# Side-chain substitutions in a minibinder against RodA

A methionine on a helix of rod shape-determining protein RodA, from Neisseriaceae, lay within reach of two helices of the 88-residue minibinder examined here. All structures were modelled, and every binding outcome was predicted from those models rather than measured.

Target sequence, possibly a single domain: MQFQEHSQTGGWEVETDGEGRLKINGRVFESAVCLAGGACRPAAERTPQDLSPASFEALPAEGARPEVVIVGTGAKQQFLHPRLNAALAAHGIGIEYMSTAAACRTLMMLQSEGREVWAWLWPSEKAV

Starting binder sequence: SLSEEKKERILELAREFVEELFELMGVKDEEEKEKLIERSARHFILIQDREASLGLFRIGFGRFNPGFSKYDELLEKAVDKLMEVANQ

That methionine, M109, shared the target's helical surface with A102, R105, T106, L110 and E113, beside strands bearing V68, E96 and M98. From the binder's second helix, R42 and H43 engaged target E113, H43 and L46 lay against M109, and I47 met R105. From its third helix, E51 hydrogen-bonded to target S99, A52 touched A102, L56 covered T106, M109 and L110, R58 met E96, and I59 contacted V68, E96 and L110. Each trial altered the running best, initially this starting design.

## I47M

With I47M, predicted affinity was essentially unchanged. Isoleucine in the binder's second helix had rested against target R105, and the longer methionine reached M109 as well, while binder A52 lost contact with target A102. The exchange brought no net benefit and was not kept.

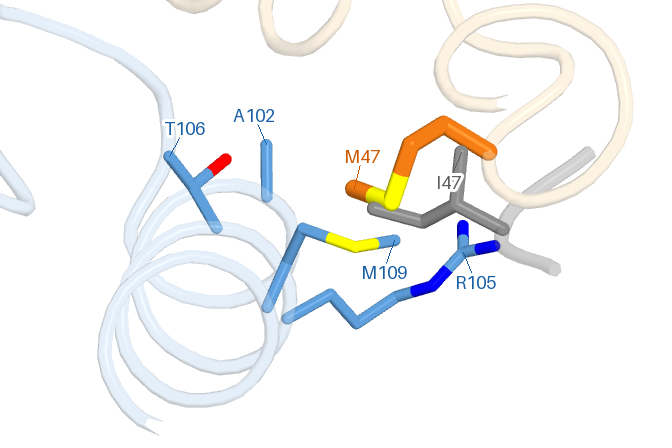
I47M near target A102, R105, T106 and M109, with the old side chain in gray, the new one in orange and target residues in blue. Here and below, any dashes link polar atoms that lie close in one sampled model; the text follows the consensus of the predictions, so the two can differ.

## L46I

L46I left the modelled interaction about as strong as before. Both isomers lay against target M109, suggesting that this contact needed a nonpolar side chain without depending on where it branched. Leucine was retained.

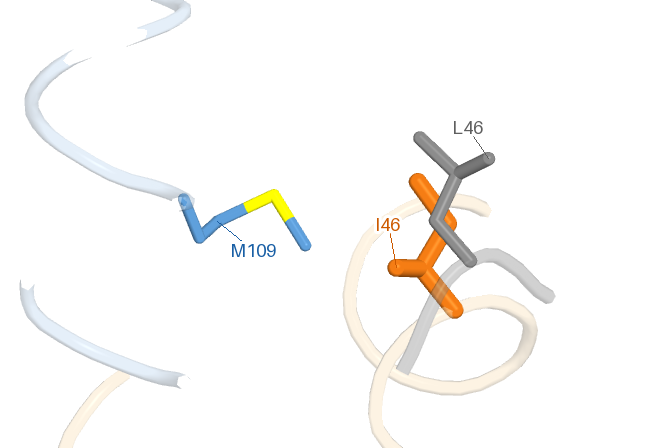
L46I beside target M109.

## E51D/I59K

Predicted affinity fell sharply with E51D/I59K, and the complex could not be modelled with confidence. Aspartate shortened the binder side chain that had hydrogen-bonded to target S99, while lysine brought a charge to a position facing target V68 and L110. Either could plausibly have disrupted the third helix's fit, and both were discarded.

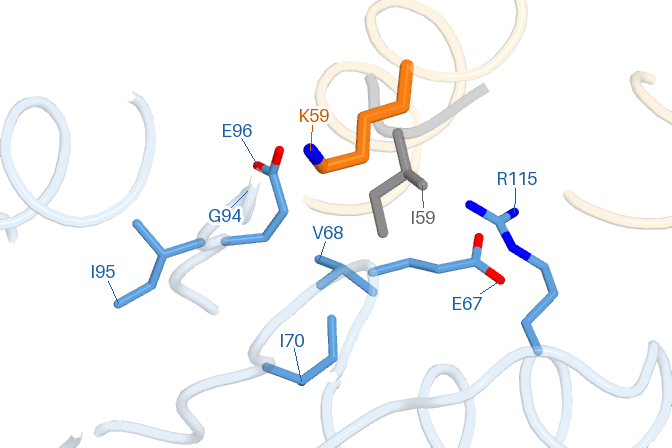
I59K among target residues including V68, I70 and E96.

## A52W

A52W made the modelled interaction far weaker, leaving no reliable placement of the binder. The original alanine, in the third helix, had faced target A102. Two methyl groups in contact imply closely spaced backbones, probably with no room for an indole ring.

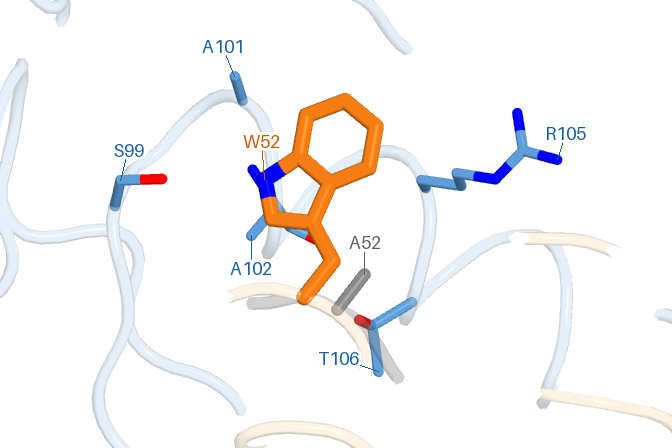
A52W near target S99, A102, R105 and T106.

## A52L

A52L also produced a large fall in predicted affinity and an uncertain binding geometry. Leucine is smaller than tryptophan and well suited to helices, so the result strengthened the inference that space opposite target A102 was limiting. Alanine stayed.

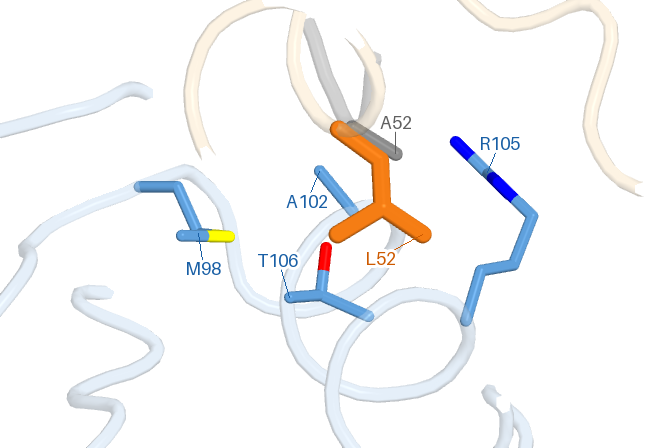
A52L laid onto the earlier design's pose, near target M98, A102, R105 and T106.

## A52L/R58S

The modelled interaction was again far weaker with A52L/R58S, and no dependable complex emerged. Serine replaced the binder arginine that had lain against target E96, but A52L alone had already caused a comparable loss. This rejected pair therefore revealed little about position 58.

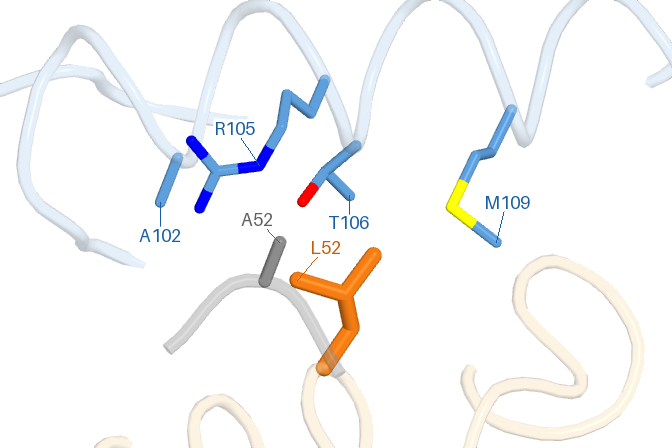
A52L near target A102, R105, T106 and M109.

## D49T/I59L

D49T/I59L lowered predicted affinity greatly, and the binder's position became uncertain. Binder D49, in a loop, had only grazed target A102 and R105, although its charge complemented the arginine. Leucine preserved the nonpolar character of I59 but changed its shape against target V68, E96 and L110. Lost charge or altered fit could have been responsible, and neither substitution was kept.

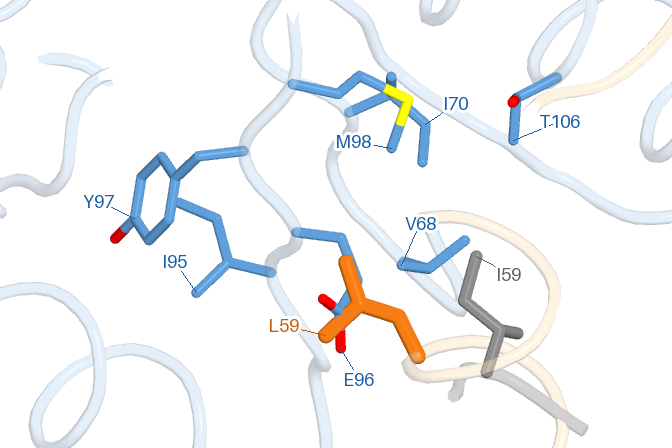
I59L laid onto the earlier design's pose, near target V68, I70, E96 and M98.

## R58S

On its own, R58S weakened the modelled interaction. Serine formed a hydrogen bond to target E96, whereas arginine had lain against that residue. The new bond apparently could not replace a long, positively charged side chain beside the glutamate.

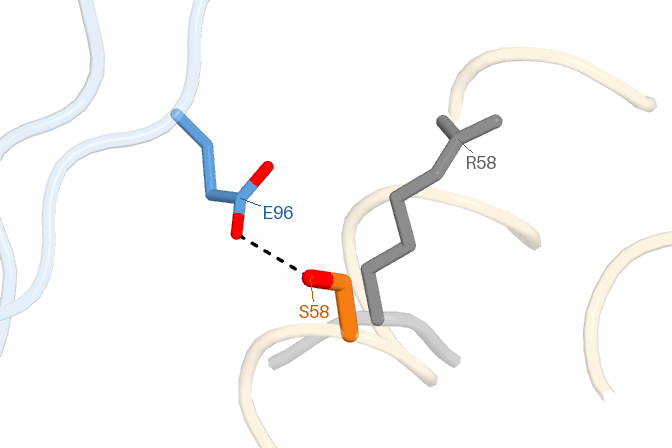
R58S beside target E96.

## S1N/K28E

Predicted affinity held about level with S1N/K28E. Both binder positions lay outside the helices and had no persistent contact with the target before or after substitution, consistent with the indifference even to a charge reversal. The starting design remained the running best.

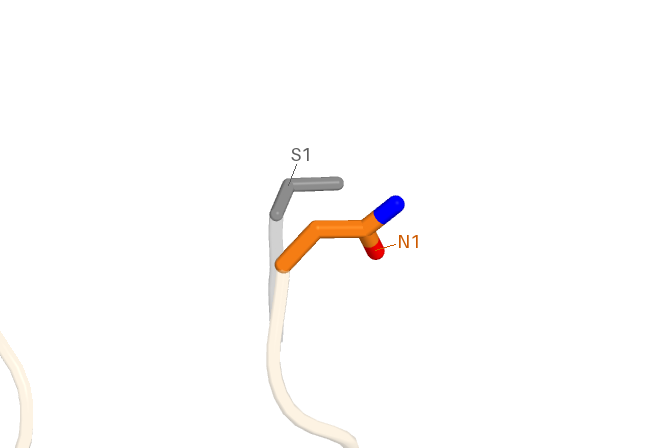
S1N, with no target residue close enough to be drawn.

## R58N

R58N reduced predicted affinity. Asparagine kept contact with target E96 and added a hydrogen bond, yet still fell short of arginine. Since serine and asparagine are both shorter and neutral, charge or reach probably mattered more here than hydrogen bonding alone.

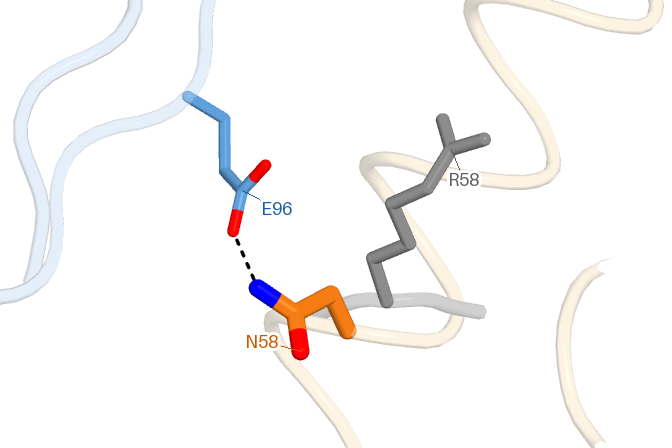
R58N beside target E96.

## L46Q/E51N

The modelled interaction grew weaker with L46Q/E51N, and no trustworthy arrangement of the complex was found. Glutamine placed a polar amide where leucine had met target M109. Asparagine shortened and neutralised the glutamate that had bonded to target S99 and touched M98 and A102. Their effects could not be separated, and both were dropped.

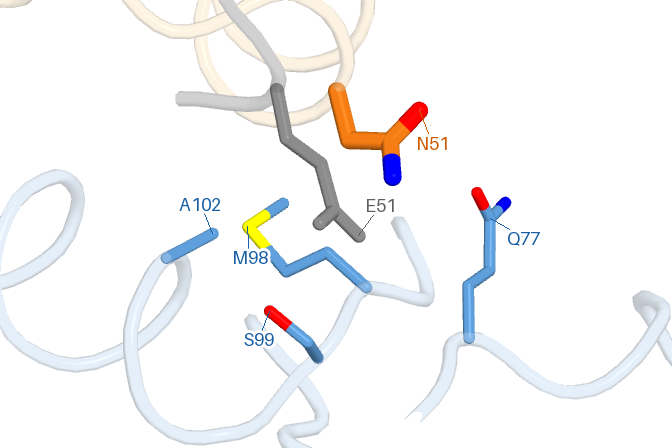
E51N near target Q77, M98, S99 and A102.

## I47V/G62R

Predicted affinity rose with I47V/G62R. Glycine in the binder's third helix had made no steady contact, whereas arginine hydrogen-bonded to the backbone of target E67 and lay across G94. Valine only brushed target R105 and M109, and binder A52 lost its contact with target A102. The arginine's added reach offered a plausible explanation, although it was not tested alone. Both substitutions entered the running best.

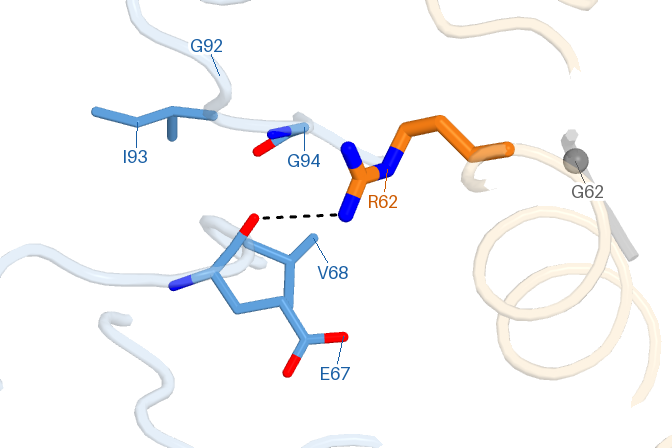
G62R near target E67, V68, G92, I93 and G94.

## A78V

A78V strengthened the modelled interaction and was carried forward. Neither alanine nor valine at this position in the binder's fourth helix touched the target consistently, so the contacts did not explain the gain. An effect on the binder's own packing was possible but unproven.

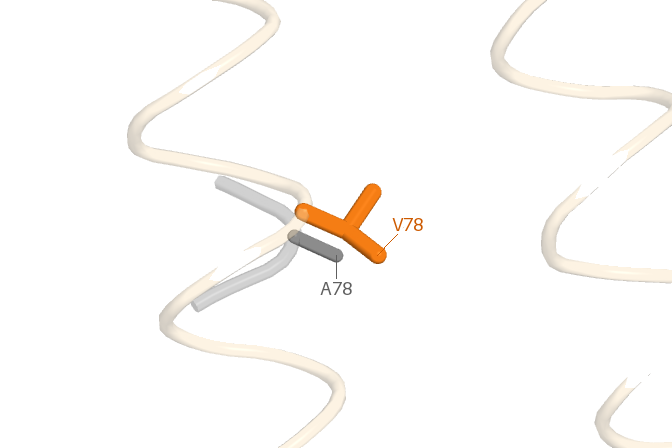
A78V, with no target residue close enough to be drawn.

## H43D/R62G

H43D/R62G caused a steep fall in predicted affinity, leaving the binding geometry unresolved. Histidine had contacted target M109 and hydrogen-bonded to E113, which aspartate would be expected to repel. Glycine removed the arginine that, in the running best, lay against target G94 and formed a salt bridge with E96. Both changes made the binder more negative near target glutamates, and the pair was rejected.

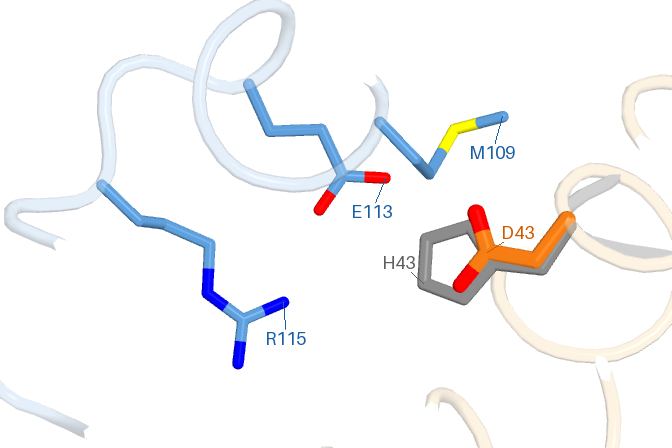
H43D laid onto the earlier design's pose, near target M109, E113 and R115.

## E38K/H43N

With E38K/H43N, the modelled interaction became weaker. Binder position 38 made no lasting target contact with either residue. Asparagine preserved histidine's contact with target M109 and its hydrogen bond to E113, but no longer rested against that glutamate. The salt bridge to E113 passed from binder R42 to R39, and binder I59 gained contact with target L110. A smaller residue at position 43 may have fitted less well, though E38K could not be excluded as a cause. Neither was kept.

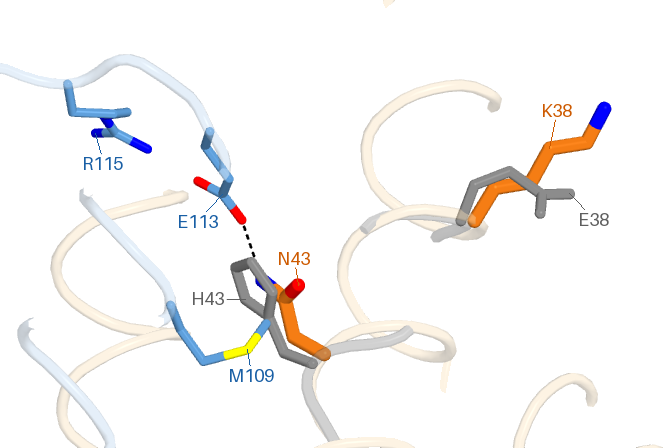
H43N, made together with E38K, near target M109, E113 and R115.

## H43R/G55A

H43R/G55A raised predicted affinity and became the running best. Arginine kept histidine's contacts with target M109 and E113 and turned the hydrogen bond to E113 into a salt bridge, despite approaching the like-charged target R115. In the third helix, alanine settled against target E96 and M98, which glycine had scarcely reached. Better charge pairing, a filled gap and alanine's greater helix propensity could all have contributed.

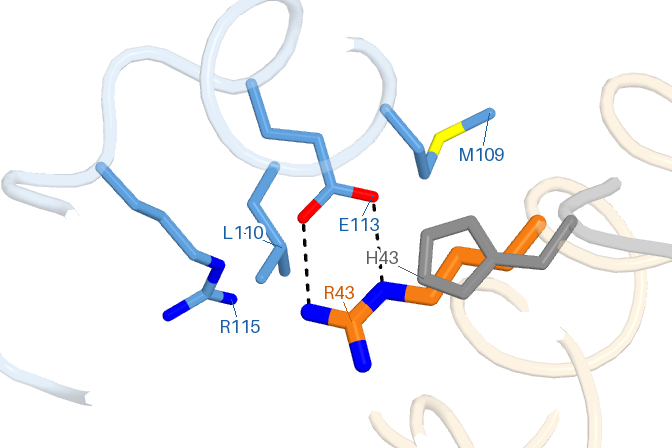
H43R near target M109, L110, E113 and R115.

## A14V

A14V made no appreciable difference to predicted affinity and was not adopted. This position in the binder's first helix stayed clear of the target with either side chain. Binder R43 no longer lay against target E113, and binder R62 lost its salt bridge to target E96, without evident cost.

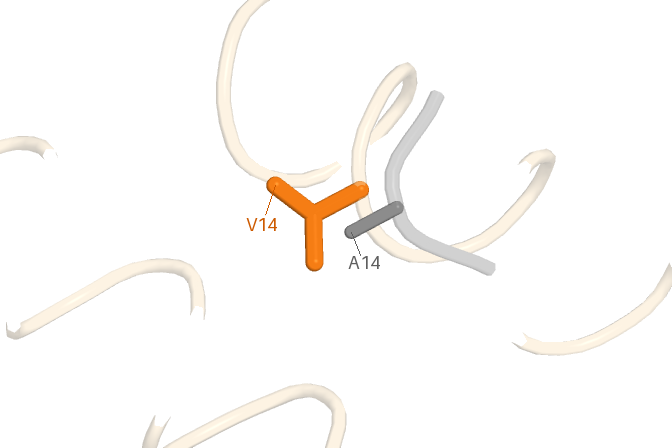
A14V, with no target residue close enough to be drawn.

## R39Y/E51M

R39Y/E51M weakened the modelled interaction severely, and the binder could not be placed reliably. Tyrosine removed a positive charge near target R115, which might have relieved repulsion. Methionine, however, lacked the carboxylate through which E51 had bonded to the backbone and side chain of target S99. That loss was a plausible cause, though not an isolated one, and both substitutions were discarded.

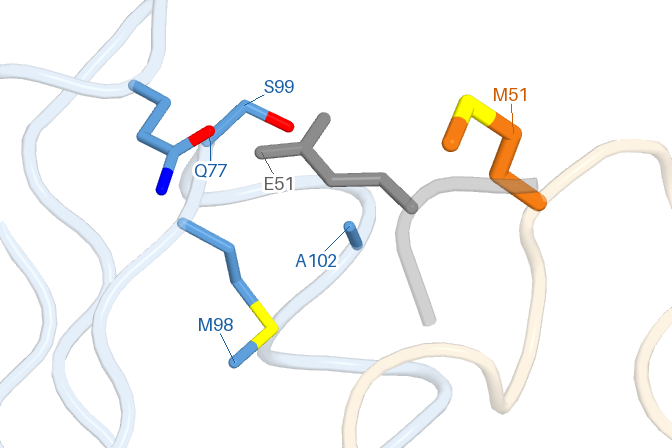
E51M laid onto the earlier design's pose, near target Q77, M98, S99 and A102.

## G67D

Predicted affinity rose with G67D, which was retained. Neither residue at this binder loop position made steady contact with the target. Binder E51 ceased to rest against target M98 and S99, though its hydrogen bonds remained, and binder R62 lost its salt bridge with target E96. These changes did not account for the improvement.

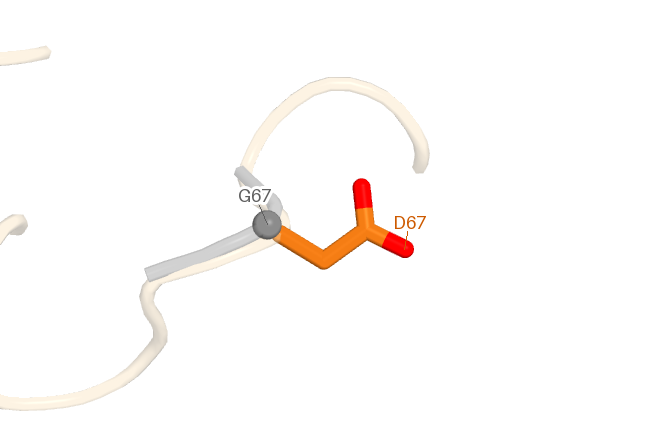
G67D, with no target residue close enough to be drawn.

## The final design and the preferences of the site

The best design overall carried H43R/I47V/G55A/G62R/G67D/A78V. Its predicted affinity was far higher than that of the starting design, and its interface was modelled with confidence.

Final binder sequence: SLSEEKKERILELAREFVEELFELMGVKDEEEKEKLIERSARRFILVQDREASLALFRIGFRRFNPDFSKYDELLEKVVDKLMEVANQ

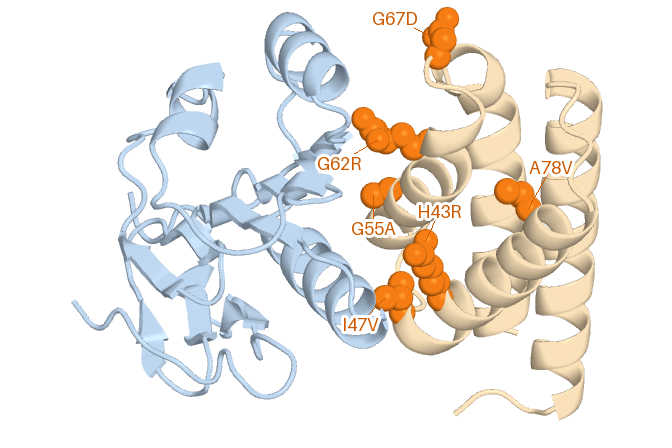
The final complex, with the target in pale blue, the binder in pale orange and side chains that differ from the start as orange spheres.

The predictions favored a nonpolar centre bordered by complementary charges. Binder L46, V47 and L56 surrounded target M109, while I59 covered target V68 and L110. Isoleucine served about equally well at position 46, as did methionine at 47. Small residues suited the close approaches, with alanine at binder position 52 and, in combination with H43R, at position 55 against target E96 and M98.

Around this centre, the models favored long, basic side chains: binder R42 and R43 paired with target E113, and R58 with E96. Binder R62 reached target G94 and, in the final model, the backbone of G92. Acidic residues suited the other edge, where binder D49 formed a salt bridge with target R105 and E51 hydrogen-bonded to S99. Away from the interface, binder V78 and D67 were favored for reasons the contacts left open.

The clearest things to avoid, according to the predictions, were bulk at binder position 52 and short, neutral residues at 58. Replacing D49, E51 or I59, or putting aspartate or asparagine at 43, also accompanied lower predicted affinity, although each was tested only alongside another substitution.